# Fitting an antibody to the helical face of a RelE/ParE toxin

A helical surface that mixes hydrocarbon with charge poses a chemical problem: a binder must cover nonpolar side chains without stranding nearby charges away from water. The target here was such a surface, on a type II toxin-antitoxin system RelE/ParE family toxin from Gammaproteobacteria, and the binder was an antibody Fv. All complexes were modeled, so structures and binding outcomes alike were predictions rather than measurements.

Target sequence: MKPLAWRQAARRDVADAAVCYVDNADLRTGERFLDAVETALSYLGRHPAAGSPRYSVPLQIDGLRYWPLKGFPYLIFYVERDAHLDVWRVLHAQRDIPAWMG

Starting design: VH: QVQLVQSGAEVKKPGASVKVSCKASGYTSKVNIIHWVRQAPGQGLEWMGYILVSLGMEEYNQKFKDRVTMTRDTSTSTVYMELSSLRSEDTAVYYCARLGRSPPEQDYWGQGTLVTVSS VL: DVVMTQSPLSLPVTLGQPASISCRSSQSVLHSNGNTYLHWFQQRPGQSPRRLIYKVSNRDSGVPDRFSGSGSGTDFTLKISRVEAEDVGVYYCSQELTVPVTFGGGTKVEIK

Backbone model:
Amino acid sequence: MKPLAWRQAARRDVADAAVCYVDNADLRTGERFLDAVETALSYLGRHPAAGSPRYSVPLQIDGLRYWPLKGFPYLIFYVERDAHLDVWRVLHAQRDIPAWMG
Amino acid sequence: QVQLVQSGAEVKKPGASVKVSCKASGYTSKVNIIHWVRQAPGQGLEWMGYILVSLGMEEYNQKFKDRVTMTRDTSTSTVYMELSSLRSEDTAVYYCARLGRSPPEQDYWGQGTLVTVSS
Amino acid sequence: DVVMTQSPLSLPVTLGQPASISCRSSQSVLHSNGNTYLHWFQQRPGQSPRRLIYKVSNRDSGVPDRFSGSGSGTDFTLKISRVEAEDVGVYYCSQELTVPVTFGGGTKVEIK
């Protein structure tokens, strides 16, 4: 199971999304979002190749994969490294992904 | 009701480190973001960073990068702020705060921890 | 960093009279979720800060209704309709949209 390395932008993405769910839905929904993130990253630590490589070529980021969060319209973007998972972003699926990854 | 109780005042020499604790009691949710804010004597408020307690994820004011570390111990409901390479300019009251959201609508602040850095 | 500029820096006021504090942000603090992350804090002498107003105009629980917040874009105002002796202290605006979280320089409210 590989440990996680969070990029600053990914940390901000998660905190921002959790706050948005609390503000626009309720506290319980924000908590469920954080649970989904934790569950997904635990799974990816065991199965780093599970994510889709669909954005790797368009964004010219070798090894970039994404994983959809269960129950939420968010995608986890990551790259597998030798010793860890490099978590790049956690973005809403309806965002302009190329614009937000730069 | 939520309370944040901080560790006691500290006197340190330049170059040392200080680790301030902030223990939460009462209800806390998984969406629990604890901020650290300091206030030098006679000065305003300066944000140092936050920790998202459930995931152990933190983000720091770049002014303090490499000098500040925030950690948590979920078994004791305690967060810590450690500031290293202390200077006299770091003399301040250090506050932990849960800056609440629409639900819940209240913020909660610790009582403050005076850290004095003197030669 | 988003710079928060308060005016005035010092505000002597007569008991029972209104007080008004301005805050300007160097850029918009409106989130794409529709919320404006502009908050107001009070610090009484010798005490920890306390949030009064969150997201421009929402009073925190237990905050007297003589406190109100307003504004949009980059210009925001905290008003106290009738100042009481317990309102003495320093008031800070803050933005929480972007890191680092930033505070205004403070407005010291005093009874004259």
């Amino acid at each position: 199971m590989k440990p996680l390395a969070w990029r600053q932008a990914a940390r901000r993405d998660v905190a921002d999304a959790a706050v948005c769910y609390v503000d626009n839905a309720d506290l319980r929904t924000g908590e469920r979002f954080l649970d989904a993130v934790e569950t997904a990253l635990s799974y990816l630590g065991r199965h780093p190749a599970a994510g889709s490589p669909r954005y790797s070529v368009p964004l010219q980021i070798d090894g970039l994969r994404y994983w959809p969060l269960k129950g939420f319209p968010y995608l986890i973007f990551y790259v597998e490294r030798d010793a860890h998972l490099d978590v790049w972003r956690v973005l809403h699926a309806q965002r302009d992904i190329p614009a937000w990854m730069g | 009701q939520v309370q944040l109780v901080q560790s006691g005042a500290e006197v340190k020499k330049p170059g040392a480190s200080v680790k301030v604790s902030c223990k939460a009691s009462g209800y806390t949710s998984k969406v629990n973001i604890i901020h650290w804010v300091r206030q030098a004597p006679g000065q305003g408020l300066e944000w140092m960073g936050y920790i998202l307690v459930s995931l152990g994820m933190e983000e720091y004011n770049q002014k303090f990068k490499d000098r500040v570390t925030m950690t948590r111990d979920t078994s004791t409901s305690t967060v810590y702020m450690e500031l290293s390479s202390l200077r006299s300019e770091d003399t301040a009251v250090y506050y932990c705060a849960r800056l609440g959201r629409s639900p819940p609508e209240q913020d909660y602040w610790g009582q403050g921890t005076l850290v004095t850095v003197s030669s | 960093d988003v710079v928060m500029t308060q005016s005035p820096l010092s505000l002597p006021v007569t008991l029972g009279q209104p007080a008004s504090i301005s805050c300007r942000s160097s850029q918009s603090v409106l989130h794409s979720n529709g919320n404006t992350y502009l908050h107001w804090f009070q610090q009484r002498p010798g005490q920890s800060p306390r949030r009064l107003i969150y997201k421009v105009s929402n009073r925190d629980s237990g905050v007297p209704d003589r406190f109100s917040g307003s504004g949009s874009g980059t210009d925001f105002t905290l008003k106290i309709s009738r100042v009481e002796a317990e309102d003495v202290g320093v008031y800070y605006c803050s933005q929480e949209l972007t890191v680092p979280v930033t505070f205004g320089g403070g407005t010291k409210v005093e009874i004259k």

Binder residues carry H: or L: for the heavy or light chain and are numbered sequentially along each; target residues have no prefix. Initially, CDR-H1 lay against L27, E31 and D35, CDR-H2 reached from W6 and R11 across to L34 and E38, and CDR-H3 and the light chain covered the stretch from D16 to D23. Each variant was built on and compared with the best design so far, called the template.

## 1. H:K30L/H:L55P/H:P104G

This triple replacement came out far behind in the prediction, with no reliable pose. H:K30 had formed a salt bridge with D35, which leucine could not reproduce. H:L55 had rested against E38, while H:P104 had no lasting contact. Adding one proline and removing another may also have reshaped the loops, but the effects were inseparable.

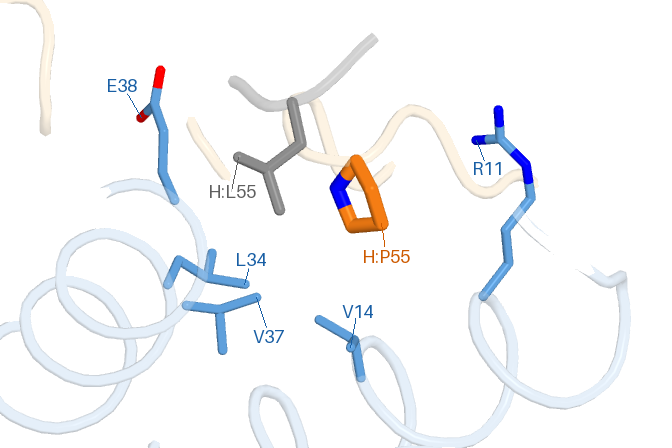
H:L55P near target R11, V14, L34, V37 and E38, with the old side chain gray, the new one orange and target residues blue. Each close-up shows one of several predicted models, with close polar atoms joined by dashes; the discussion ignores those that don't recur across predictions.

## 2. L:N35D

With L:N35D, the binder was much less likely to bind, by the model, and no pose was dependable. The asparagine in CDR-L1 had only grazed D23 and N24. Aspartate has nearly the same shape but a negative charge, so repulsion from D23 was a plausible cause.

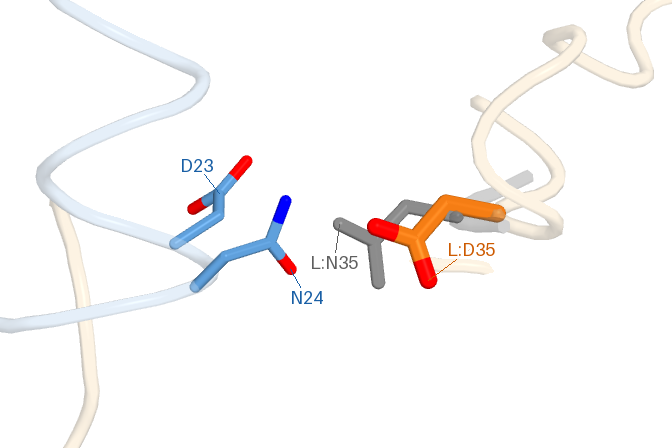
L:N35D, overlaid on the template's pose, beside target D23 and N24.

## 3. H:M57F

H:M57F was predicted to stabilize the complex and became the template. Phenylalanine touched the same W6, R11 and V14 as methionine had. Its flat, rigid ring probably fitted better among the indole, the valine and the hydrocarbon stem of the arginine. The gain came despite the loss of a salt bridge between L:K55 and D23.

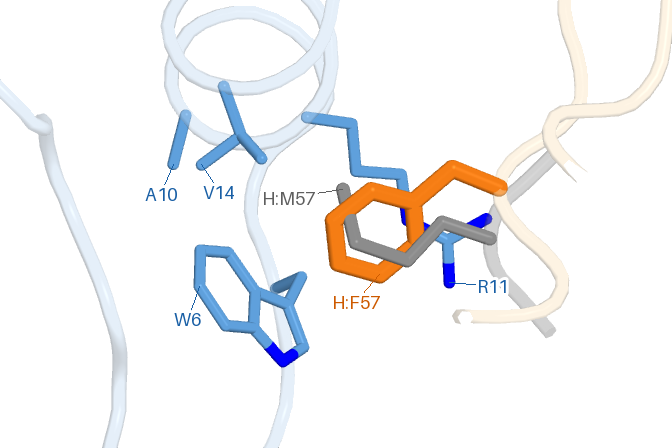
H:M57F among target W6, A10, R11 and V14.

## 4. H:E105S/L:N35Y/L:Y37R

These replacements left predicted affinity about unchanged, and the template stayed. L:R37 gained a salt bridge with D16 but gave up the tyrosine's hydrogen bond and packing with D23. L:Y35 leaned on N24, to which the template's asparagine had hydrogen-bonded, and H:S105 lost a marginal touch on L27. Together with small shifts elsewhere, gains and losses apparently cancelled.

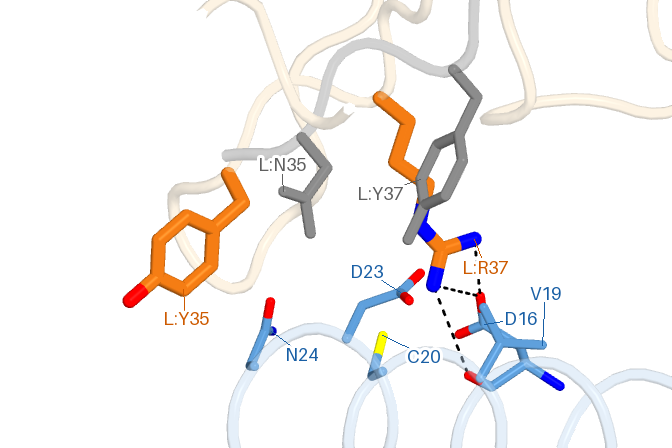
L:Y37R and L:N35Y facing target D16, V19, C20, D23 and N24.

## 5. H:E105V/L:V101A

The pair came out ahead in the prediction and was carried forward. H:E105 had only brushed L27, and neither new side chain held a steady contact, although the bridge from L:K55 to D23 returned. Direct contacts did not explain the gain. Removing a negative charge near an acidic surface might have helped, but variant 4 had also removed it without net benefit.

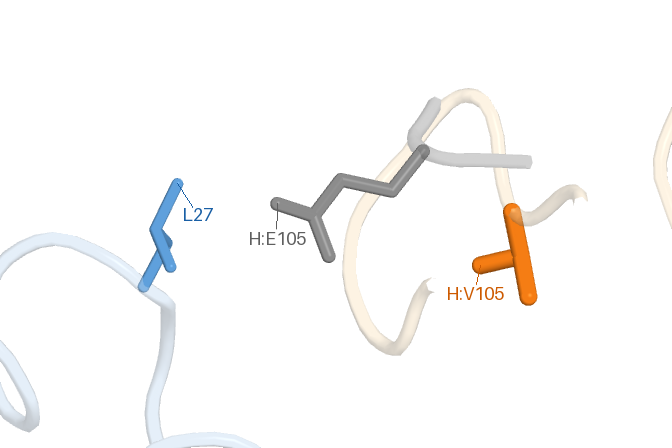
H:E105V near target L27.

## 6. H:L55W/H:E58T/H:E59D

This set of CDR-H2 replacements was expected to enhance affinity and became the new template. Whereas leucine had lain against E38, H:W55 reached W6, V14, L34 and V37, a nonpolar cluster well suited to a broad indole ring. H:T58 kept a backbone hydrogen bond to Q8 but surrendered the salt bridge with R11, and the shorter H:D59 still paired with R12.

Elsewhere, H:L52 left L34, H:S29 left E31, and the L:K55 bridge disappeared again. The tryptophan's added burial was the likeliest source of the gain, though no variant isolated it.

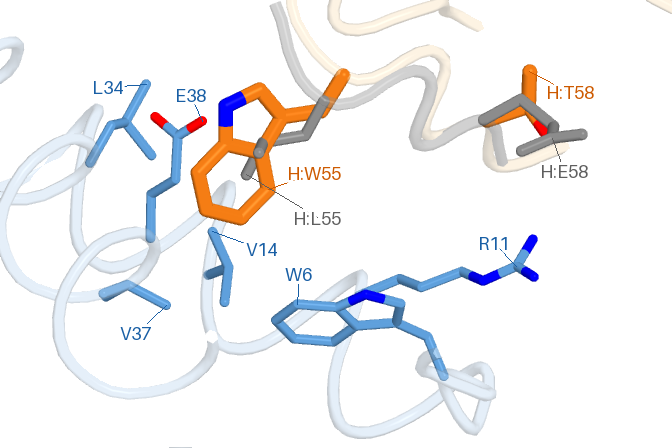
H:L55W and H:E58T with target W6, R11, V14, L34, V37 and E38.

## 7. H:F57W

H:F57W fell behind in the prediction and was not kept. The larger ring still met W6, R11 and V14, but H:W55 lost contact with W6 and H:Y50 with A15. A second tryptophan seemed to crowd its neighbors out of position.

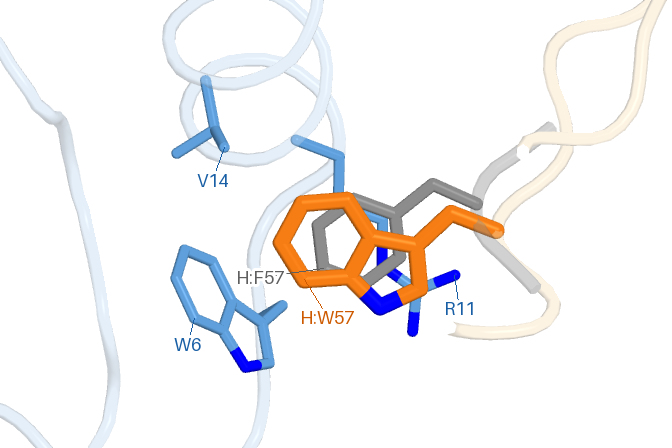
H:F57W against target W6, R11 and V14.

## 8. H:V31I/H:F57N/L:Y37D

The model rated this combination far less likely to bind and found no convincing pose. H:V31 had nestled against A18, V22, G30 and E31, and isoleucine added a little bulk there. Asparagine replaced the ring at W6 and V14 with a small polar group, while aspartate put a negative charge where L:Y37 had hydrogen-bonded to D23. This variant alone could not apportion the loss.

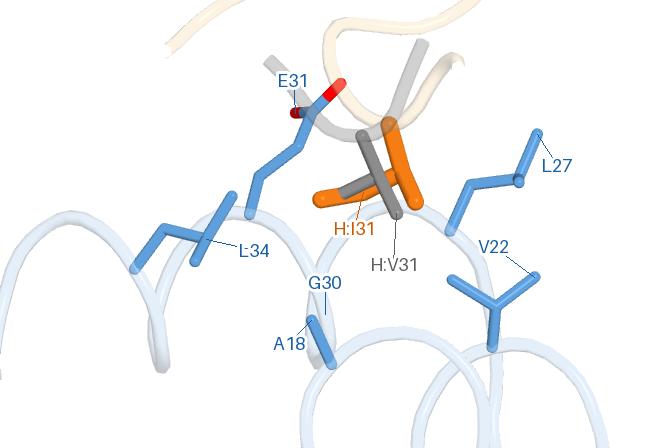
H:V31I amid target A18, V22, L27, G30, E31 and L34.

## 9. H:F57N/L:Y37D

H:F57N/L:Y37D was predicted to destabilize the complex severely, again leaving the pose uncertain. The isoleucine in variant 8 had therefore not been needed for that loss. Poorer nonpolar packing at H:57 and repulsion between L:D37 and D23 both remained plausible.

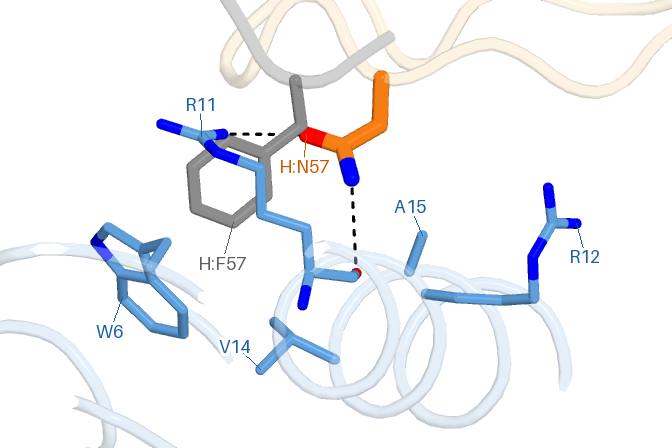
H:F57N near target W6, R11, R12, V14 and A15.

## 10. H:V31P

A large reduction in affinity was expected for H:V31P, which could not be placed reliably. Valine had fitted against the small A18 and G30 as well as V22 and E31. Proline is similar in size but constrains the backbone, and it may have distorted CDR-H1 next to the hydrogen bond from H:K30 to E31.

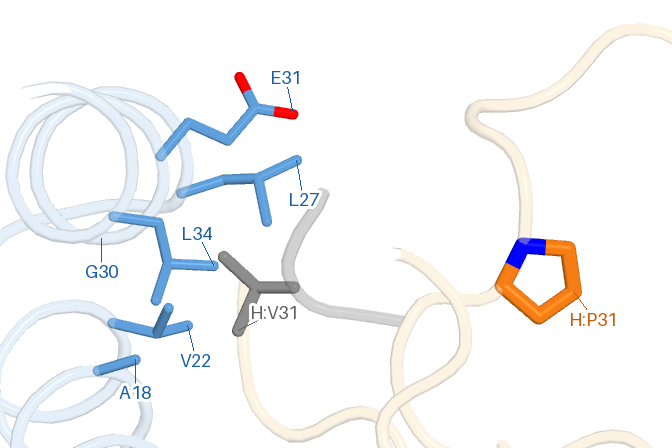
H:V31P, overlaid on the template's pose, among target A18, V22, L27, G30, E31 and L34.

## 11. H:F57N/H:D59E

This pair came out far behind in the prediction and lacked a settled pose. Glutamate at H:59 had bridged to R12 in earlier templates, so suspicion fell on H:F57N and the loss of ring packing against W6, R11 and V14. All three variants carrying it had fared very poorly.

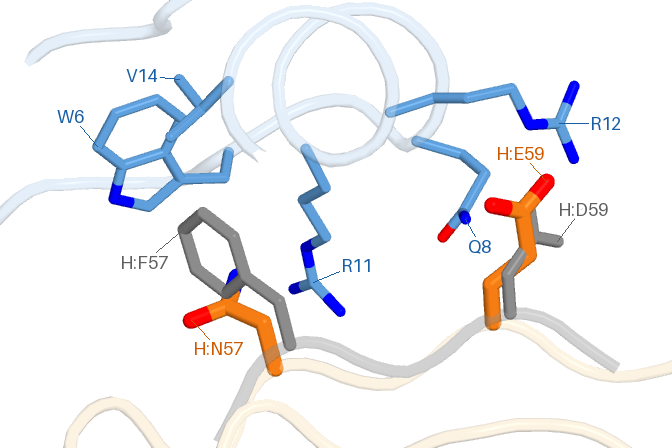
H:F57N and H:D59E, overlaid on the template's pose, with target W6, Q8, R11, R12 and V14.

## 12. H:F57L/H:D59E/H:S102G

These replacements were expected to reduce affinity, so the template remained. H:L57 touched W6 and R11 but no longer V14. H:E59 kept the R12 bridge and added a hydrogen bond to Q8, while H:G102 lost faint contacts with V22 and L27.

Polar partners also shifted: H:R101 switched from D23 to D16, H:K30 and H:W55 engaged E38, and H:T58 released Q8. The new polar contacts may not have compensated for thinner packing, although the leucine was never tested alone.

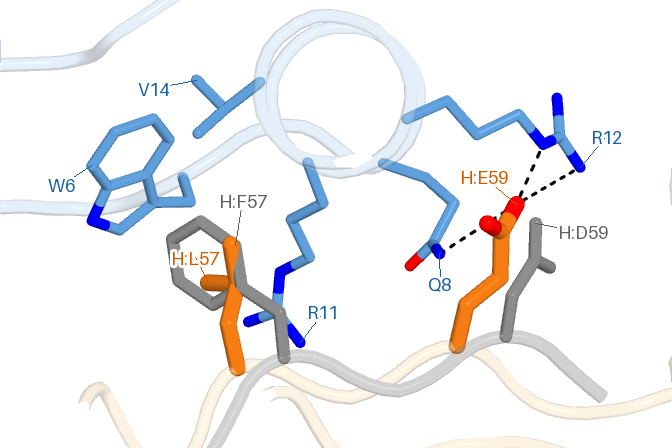
H:F57L and H:D59E beside target W6, Q8, R11, R12 and V14.

## 13. H:K30Y/H:F57E

By the model, this variant was much less likely to bind, and no clear pose emerged. Tyrosine could not replace the lysine's salt bridge with D35. Glutamate might in principle have paired with R11, but it also brought charge to the nonpolar W6 and V14. Either replacement could have been responsible.

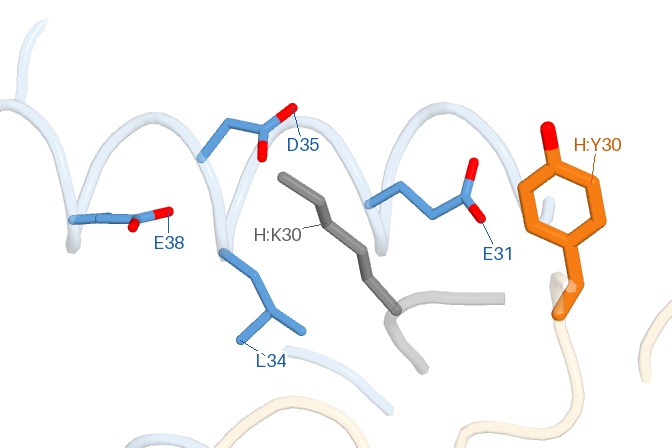
H:K30Y, overlaid on the template's pose, near target E31, L34, D35 and E38.

## 14. H:D59P/H:R101Y/L:V99H

The prediction put this trio far behind, without a trustworthy pose. H:D59 had paired with R12, and H:R101 had paired with D23 while lying against V19; neither new residue carried the charge to match. L:V99 had only skimmed R12. Losing two salt bridges was a reasonable explanation, though proline might also have strained the backbone.

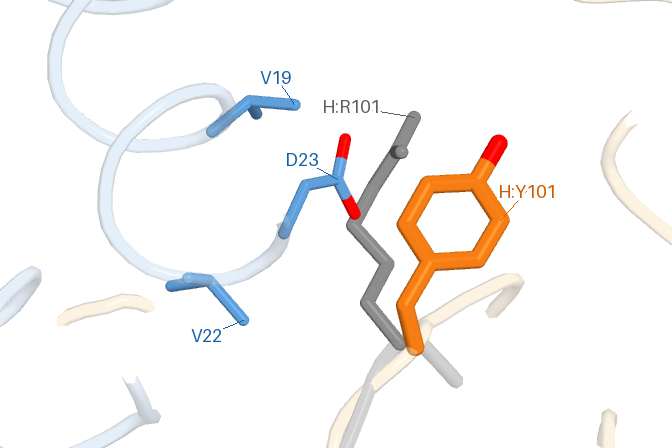
H:R101Y, overlaid on the template's pose, facing target V19, V22 and D23.

## 15. H:F57P

On its own, H:F57P was predicted to destabilize the complex greatly, and its placement was uncertain. Proline's small ring probably could not span W6, R11 and V14, and it may have bent CDR-H2 as well.

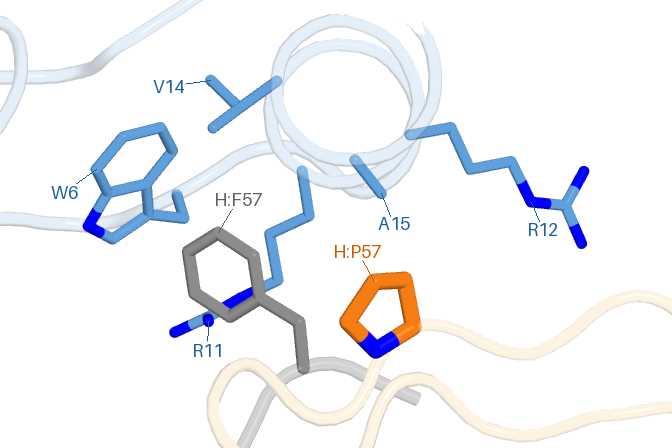
H:F57P near target W6, R11, R12, V14 and A15.

## 16. H:V31I

H:V31I came out about level in the prediction and was not adopted. Isoleucine kept V22, G30 and E31, gained L27 and L34, and lost A18, while L:N33 added a backbone hydrogen bond to N24. The site appeared to accommodate the extra carbon without rewarding it.

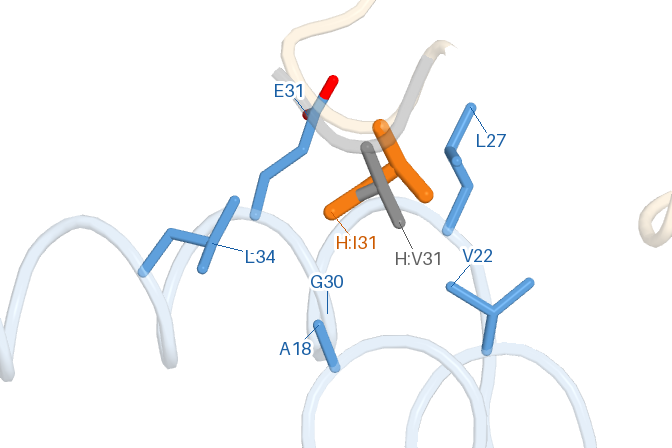
H:V31I against target A18, V22, L27, G30, E31 and L34.

## What this target wanted

The best design was variant 6, which combined H:L55W/H:M57F/H:E58T/H:E59D/H:E105V/L:V101A. It came out far ahead of the start in the prediction, with a confidently modeled interface.

Final design: VH: QVQLVQSGAEVKKPGASVKVSCKASGYTSKVNIIHWVRQAPGQGLEWMGYILVSWGFTDYNQKFKDRVTMTRDTSTSTVYMELSSLRSEDTAVYYCARLGRSPPVQDYWGQGTLVTVSS VL: DVVMTQSPLSLPVTLGQPASISCRSSQSVLHSNGNTYLHWFQQRPGQSPRRLIYKVSNRDSGVPDRFSGSGSGTDFTLKISRVEAEDVGVYYCSQELTVPATFGGGTKVEIK

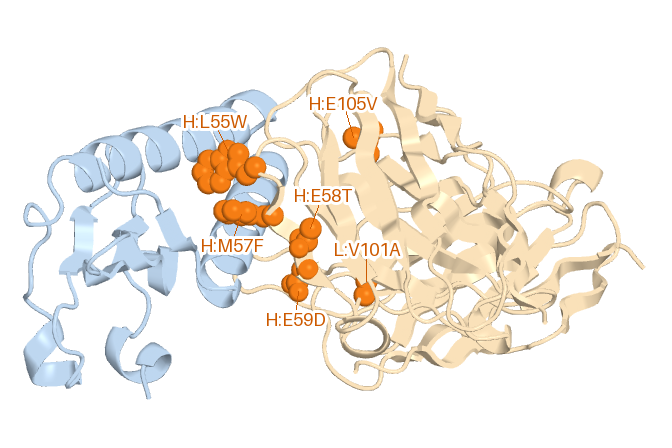
The whole final complex, with the target pale blue, the binder pale orange and side chains that differ from the start as orange spheres.

The predictions favored an aromatic pair over the nonpolar patch: tryptophan at H:55 against W6, V14, L34 and V37, and phenylalanine at H:57 against W6, R11 and V14. At H:57, phenylalanine beat both methionine and tryptophan in direct comparisons. At H:31, a branched aliphatic side chain, valine or isoleucine, suited the surface around V22 and G30.

Around this core, the favored designs kept complementary charges: H:K30 for D35, H:R101 for D23, and an acid at H:59 for R12. Neutral polar side chains at L:H31, L:N35 and L:Y37 hydrogen-bonded to D16, N24 and D23, respectively.

The clearest things to avoid, by the model, were proline at H:31 or H:57 and aspartate at L:35, beside D23. Variants with asparagine or glutamate at H:57, aspartate at L:37, or no positive charge at H:30 or H:101 also fared badly, although those replacements were only tested alongside others.